Engineer: The target is a YpoC-like domain-containing protein from Psychrobacillus.

Target sequence: MSHNNQRYFDEWEIIREELLQLIRNKDPKKSELMRKGIHQLMYILDETEEATPLNYMERTTFIKSNIDKHVAFVQLDELFKETKKKLARIRAQSKSE

Starting minibinder: MSIKELAEEAIKKRKELIQEIKESKEPLELAKEALAWLEEQLKIFEEKLKNVDPKNKRNVNTLSDIIDYLRFSIGQTKFIIEELEEALAQ

Modelled complex:
């Protein structure tokens, strides 16, 4: 059975594109969508804790504290990229053992 | 020192630098110094990743993790510098 984490990454890409538009338009809904993105990442990590980025709590605290700022969007996108990379590495390492 | 110990030392130093910036009367200059140090650390660990035995999964994972953390830390520090520079321009 394939792992369902790809669904969450696909959903993040949809959210990410919408966030880019909301940020351009200074739309207040961007904060709600940012929180949705954070929850998507939490679901991934609840299923696969070993993919958790280093100092994840510190990094998410920074994102939440600056949730209306572009820097928070950039950092959340980086966390998704890091998590995806770690998941791929863990799967590759398990397969070769 | 092991790669794990080097990474842990870098994380500890970064946390100390953030605390120093918070306590400083000259936080902008300390933040710029912290940024330069972080960028040098990133280069050092990226070179280590290029040279690590790829079969040493523990070291590969540790190097990948600290590199990602340093990139986050650089982004955070650049944001801090921007905020401090805006405050001084007023």
């Amino acid at each position: 059975m394939s792992h369902n984490n790809q669904r969450y990454f696909d959903e993040w890409e949809i959210i990410r594109e919408e966030l880019l538009q909301l940020i351009r338009n200074k739309d207040p809904k961007k904060s709600e969508l940012m929180r949705k993105g954070i929850h998507q990442l939490m679901y991934i990590l609840d299923e696969t804790e070993e993919a958790t980025p280093l100092n994840y709590m510190e990094r998410t605290t920074f994102i939440k504290s600056n949730i209306d700022k572009h820097v928070a969007f950039v950092q959340l996108d980086e966390l998704f990229k890091e998590t995806k990379k770690k998941l791929a590495r863990i799967r590759a390492q398990s397969k070769s053992e | 020192m092991s790669i794990k110990e080097l990474a842990e030392e870098a994380i500890k130093k970064r946390k100390e630098l953030i605390q120093e910036i918070k306590e400083s009367k000259e936080p902008l200059e300390l933040a710029k110094e912290a940024l330069a140090w972080l960028e040098e650390q990133l280069k050092i660990f990226e070179e280590k990743l290029k040279n690590v035995d790829p079969k040493n999964k523990r070291n590969v994972n540790t190097l990948s993790d600290i590199i990602d953390y340093l990139r986050f830390s650089i982004g955070q520090t650049k944001f801090i510098i921007e905020e401090l520079e805006e405050a001084l321009a007023q």

Analyst: Every structure and binding outcome here is a computational prediction, not a measurement.

Engineer: The binder's D68, on helix 3, forms a salt bridge with the target's K85 and rests against its like-charged E82. Is predicted binding up, down or flat after D68T?

Analyst: Down. T68 still touches E82 and hydrogen bonds to K85, but the binder's K57 stops packing against the target's Q93, and its N61 loses a hydrogen bond there. The cost may come partly from those distant changes.

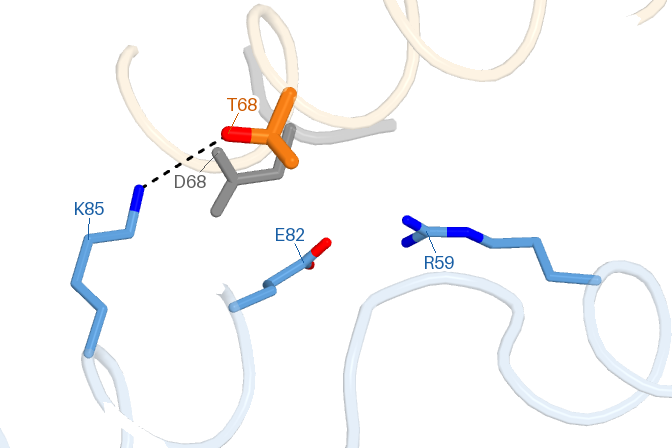
D68T near the target's R59, E82 and K85, with the old side chain gray, the new one orange and target residues blue. Dashes in these pictures mark polar contacts in a single prediction; the description keeps to bonds found in a majority of the models.

Engineer: How would D68K, reversing the charge beside the target's E82 and K85, change engagement?

Analyst: It is predicted to weaken greatly, with no reliable bound arrangement to inspect. Lysine might suit E82 but repel K85, which could contribute.

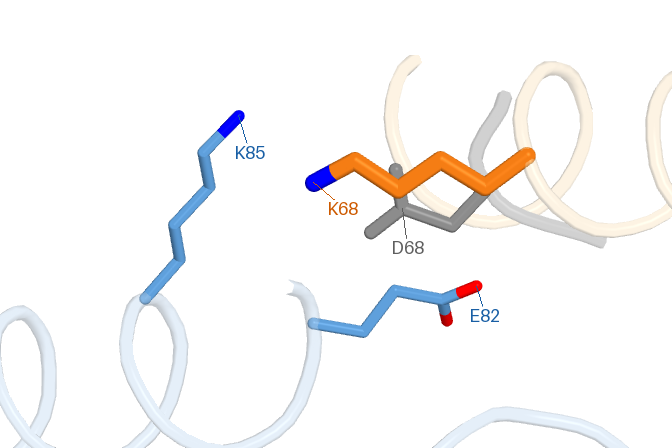
D68K beside the target's E82 and K85.

Engineer: Would D68V, putting a hydrophobic side chain by those same charges, tighten or loosen the grip?

Analyst: Loosen it sharply, in the prediction, and the binder's placement becomes uncertain. Valine may be a poor neighbor for charged groups because its side chain cannot hydrogen bond, and its branching is unfavorable in helices.

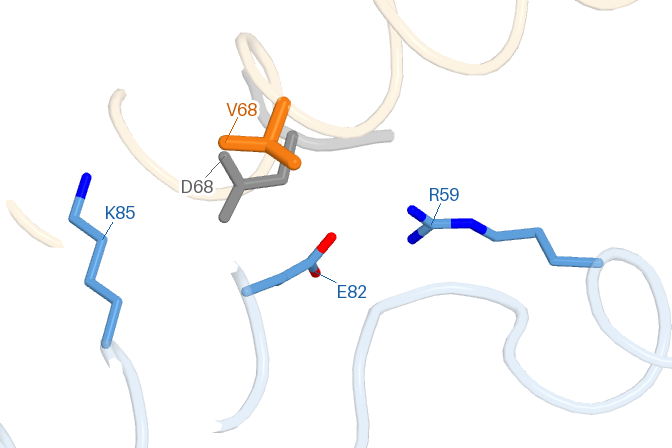
D68V with the target's R59, E82 and K85.

Engineer: The binder's F72, on helix 3, lies against the target's R59, F62 and Q75. Up, down or flat after F72Y?

Analyst: Computed binding is down. Y72 keeps R59 and Q75 and hydrogen bonds to the target's E58, but loses F62. The binder's Y69 also loses its hydrogen bond to the target's N55. Accommodating the hydroxyl may draw the ring away from useful aromatic packing.

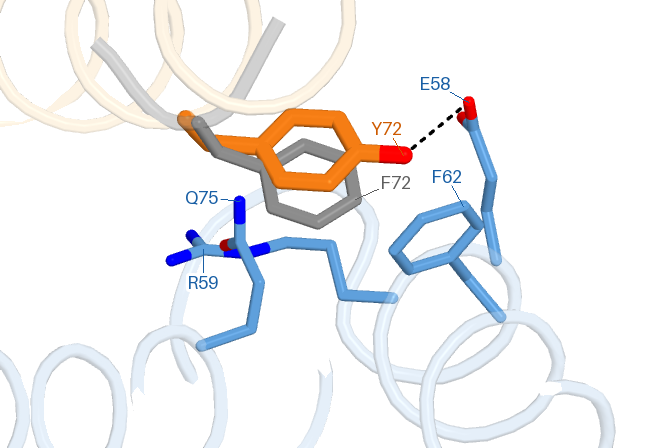
F72Y among the target's E58, R59, F62 and Q75.

Engineer: The binder's D65, also on helix 3, touches the target's L54 and forms salt bridges with its K86 and R89. What does D65F do to engagement?

Analyst: It greatly weakens modelled engagement, and no dependable complex emerges. A phenyl ring cannot replace those salt bridges, which is the likely problem.

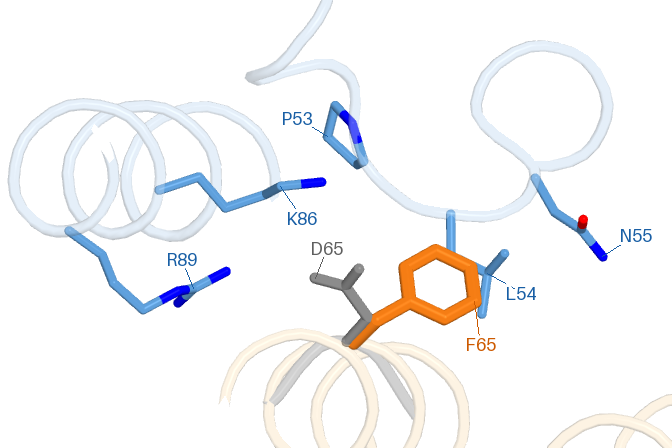
D65F overlaid on the earlier design's pose, near the target's L54, K86 and R89.

Engineer: S64, on binder helix 3, only grazes the target's R89. Would S64Q tighten or loosen the grip?

Analyst: Neither, the prediction suggests. The longer Q64 hydrogen bonds to R89, and the binder's F79 gains contact with the target's K69. An exposed hydrogen bond may offer little over bonding to water. The design keeps S64.

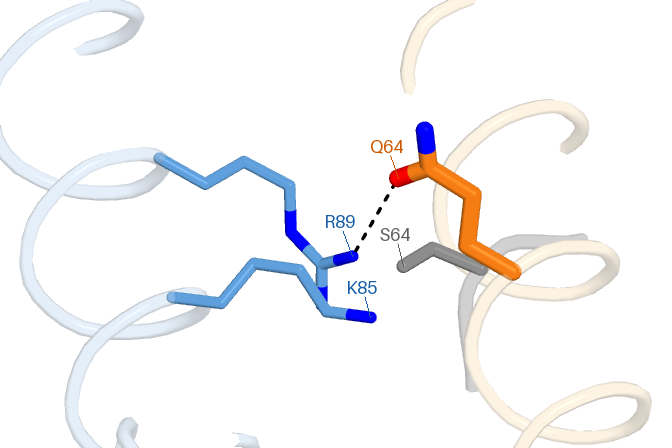
S64Q beside the target's K85 and R89.

Engineer: Farther along that helix, F79 nestles against the target's F62, N66 and V71. Is binding up, down or flat with F79M?

Analyst: Predicted binding is down. M79 touches the same residues, and the binder's E83 gains a salt bridge with the target's K69, so the contacts alone don't explain it. A flat, rigid ring may fit this patch better than a flexible chain.

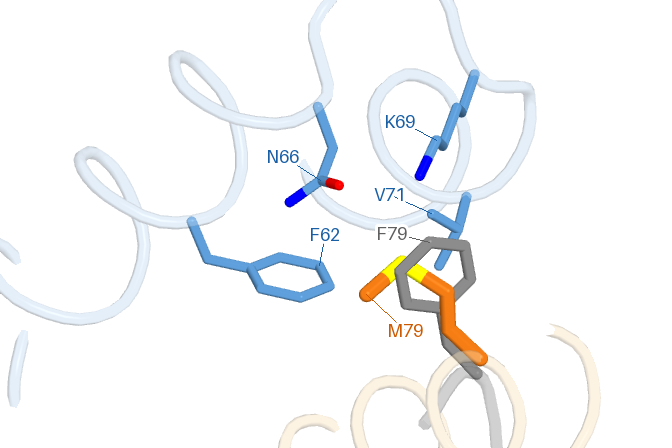
F79M with the target's F62, N66, K69 and V71.

Engineer: How would F79I, on that same patch, change engagement?

Analyst: Expected engagement is much weaker, with no trustworthy placement of the binder. Isoleucine is hydrophobic but shorter and branched. Together with methionine, it suggests that the ring's shape and reach matter here.

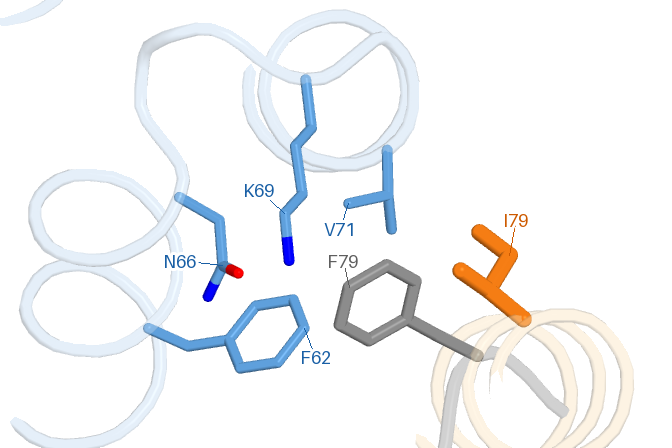
F79I with the target's F62, N66, K69 and V71.

Engineer: Back at the binder's D68, next to the target's E82 and K85, would D68R tighten or loosen the grip?

Analyst: Loosen it, as modelled. R68 touches E82 and reaches the target's E78 for a salt bridge, but puts positive charge near K85. The same contacts with the target's Q93 disappear as with threonine. Those costs may outweigh the new bridge.

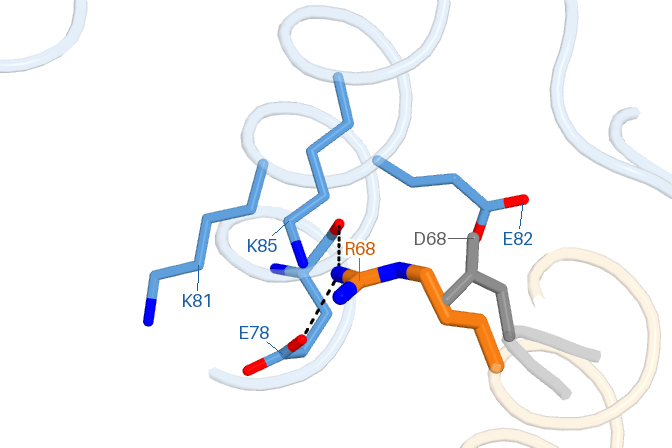
D68R among the target's E78, K81, E82 and K85.

Engineer: And with D68H replacing that aspartate, is binding up, down or flat?

Analyst: About flat in the prediction, so D68 stays. H68 rests against the target's E82 without bridging to K85, so that bridge appears dispensable. Histidine, polar and mostly neutral, may be tolerated between the opposite charges, and the contacts with the target's Q93 survive.

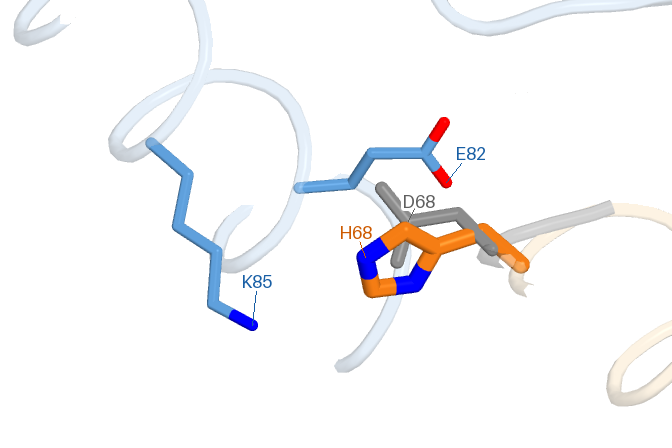
D68H beside the target's E82 and K85.

Engineer: How does engagement change with D65Y, replacing the aspartate that pairs with the target's K86 and R89?

Analyst: Computed engagement falls steeply, leaving the bound arrangement unresolved. Tyrosine's hydroxyl is probably no substitute for a negative charge facing these basic residues.

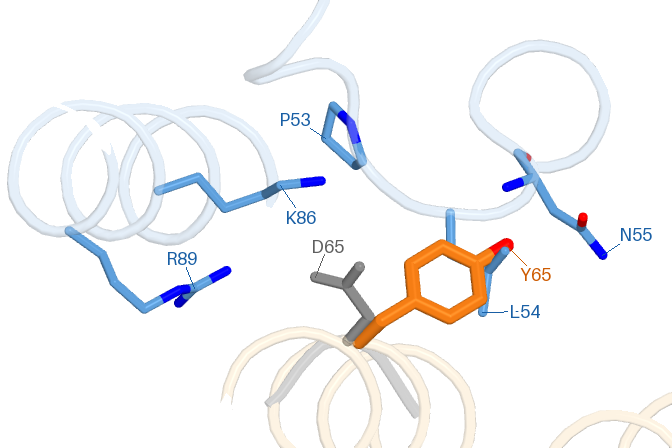
D65Y overlaid on the earlier design's pose, near the target's L54, K86 and R89.

Engineer: E39, on binder helix 2, has no consistent contact with the target. Would E39K tighten or loosen the grip?

Analyst: Likely neither, as predicted binding is about the same. K39 makes no lasting contact either, so the charge reversal is probably too remote to matter. It isn't carried forward.

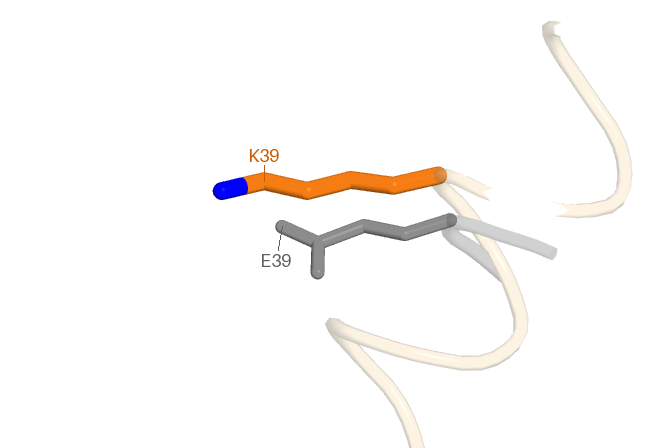
E39K, with no target residue close enough to be drawn.

Engineer: D65I puts an aliphatic side chain where the binder's aspartate meets the target's L54, K86 and R89. Up, down or flat?

Analyst: Far down in the prediction, with no convincing docked structure. Isoleucine could in principle suit L54, but like the aromatics it offers K86 and R89 no countercharge, probably their shared weakness.

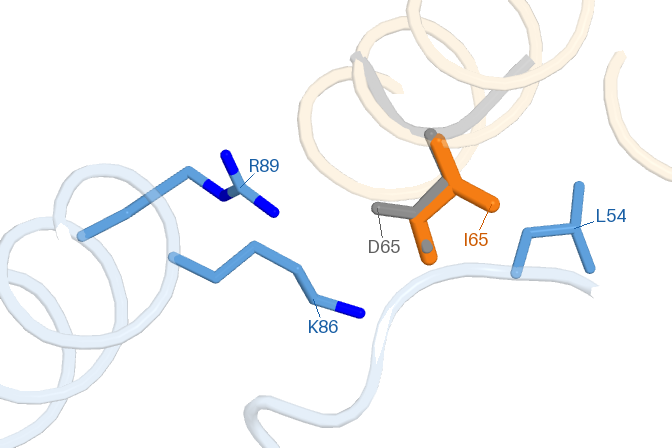
D65I overlaid on the earlier design's pose, near the target's L54, K86 and R89.

Engineer: K57, early in binder helix 3, lies against the target's Q93 and E97. It hydrogen bonds to the target's S96 and the Q93 backbone, and forms a salt bridge with E97. How would K57H change engagement?

Analyst: It is predicted to strengthen engagement greatly, making this the best design so far. H57 simply packs against Q93, so the contacts don't explain the gain. Perhaps a compact ring settles against the end of the target's helix more readily than a flexible lysine.

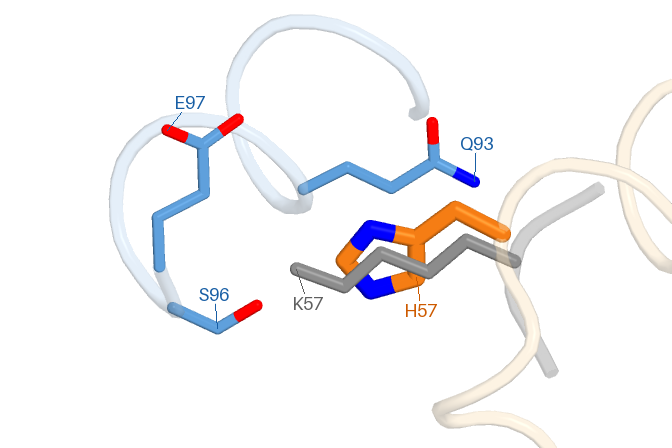
K57H beside the target's Q93, S96 and E97.

Engineer: With K57H carried forward, would D65A, trimming away the group that bridges to the target's K86 and R89, tighten or loosen the grip?

Analyst: The modelled grip is far looser than in the best design so far. A65 still touches the target's L54, but the salt bridges vanish, and a new hydrogen bond from the binder's S64 to R89 doesn't compensate. Since small and bulky replacements all fare badly, lost charge is a likelier cause than crowding.

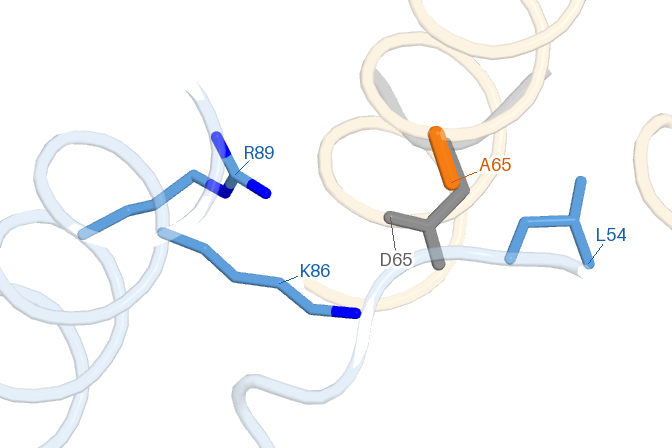
D65A with the target's L54, K86 and R89.

Engineer: R14, on binder helix 1, forms a salt bridge with the target's E58 in the starting design, but has no stable target contact in the best design so far. Up, down or flat after adding R14K?

Analyst: Predicted binding is up, and the mutation is kept. K14 forms a salt bridge with E58. The charge is unchanged, so the shorter side chain may just place it better.

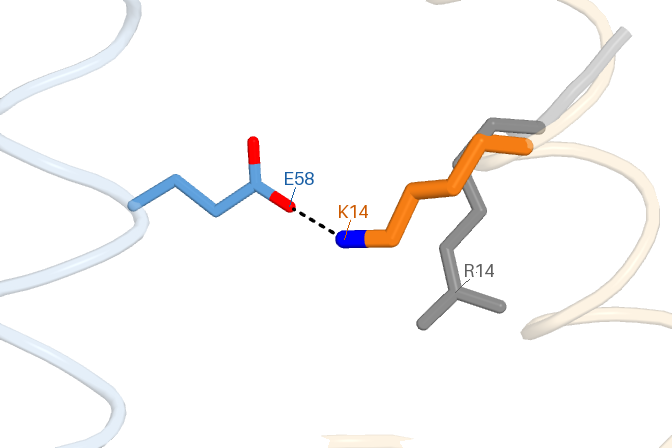
R14K beside the target's E58.

Engineer: Which design is best overall?

Analyst: R14K/K57H, which has a confidently modelled interface and is predicted to bind far better than the start.

Its sequence: MSIKELAEEAIKKKKELIQEIKESKEPLELAKEALAWLEEQLKIFEEKLKNVDPKNHRNVNTLSDIIDYLRFSIGQTKFIIEELEEALAQ

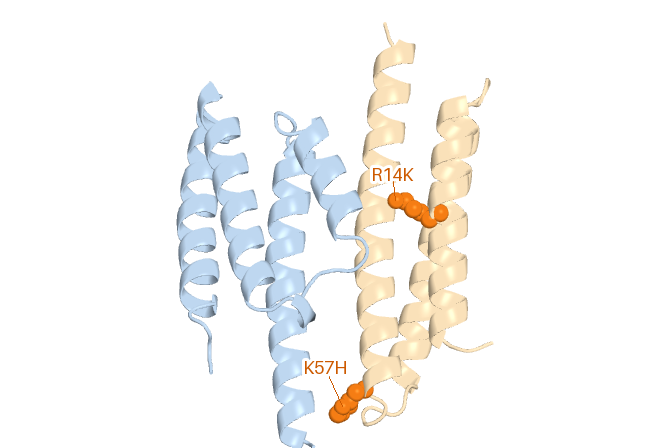
The whole final complex, with the target pale blue, the binder pale orange and the R14K/K57H side chains as orange spheres.

Engineer: What does this target want from a binder?

Analyst: The predictions favor an interface carried by binder helix 3, with aspartate at 65 facing the target's K86 and R89, and phenylalanines at 72 and 79 around its F62. They prefer histidine to lysine at binder position 57, which in the final complex touches the target's Q93 and E97 and hydrogen bonds to E97. On helix 1, they favor lysine at 14, paired with the target's E58. The binder's I11 and Y69 cover the target's L54, and its N61 hydrogen bonds to the target's R89 and Q93, though no mutation tests those positions.

Binder position 68 accepts aspartate or histidine, while S64Q and E39K make little computed difference. The predictions argue against removing the negative charge at 65, adding a hydroxyl at 72, swapping the ring at 79 for methionine or isoleucine, and placing threonine, arginine or especially valine or lysine at 68.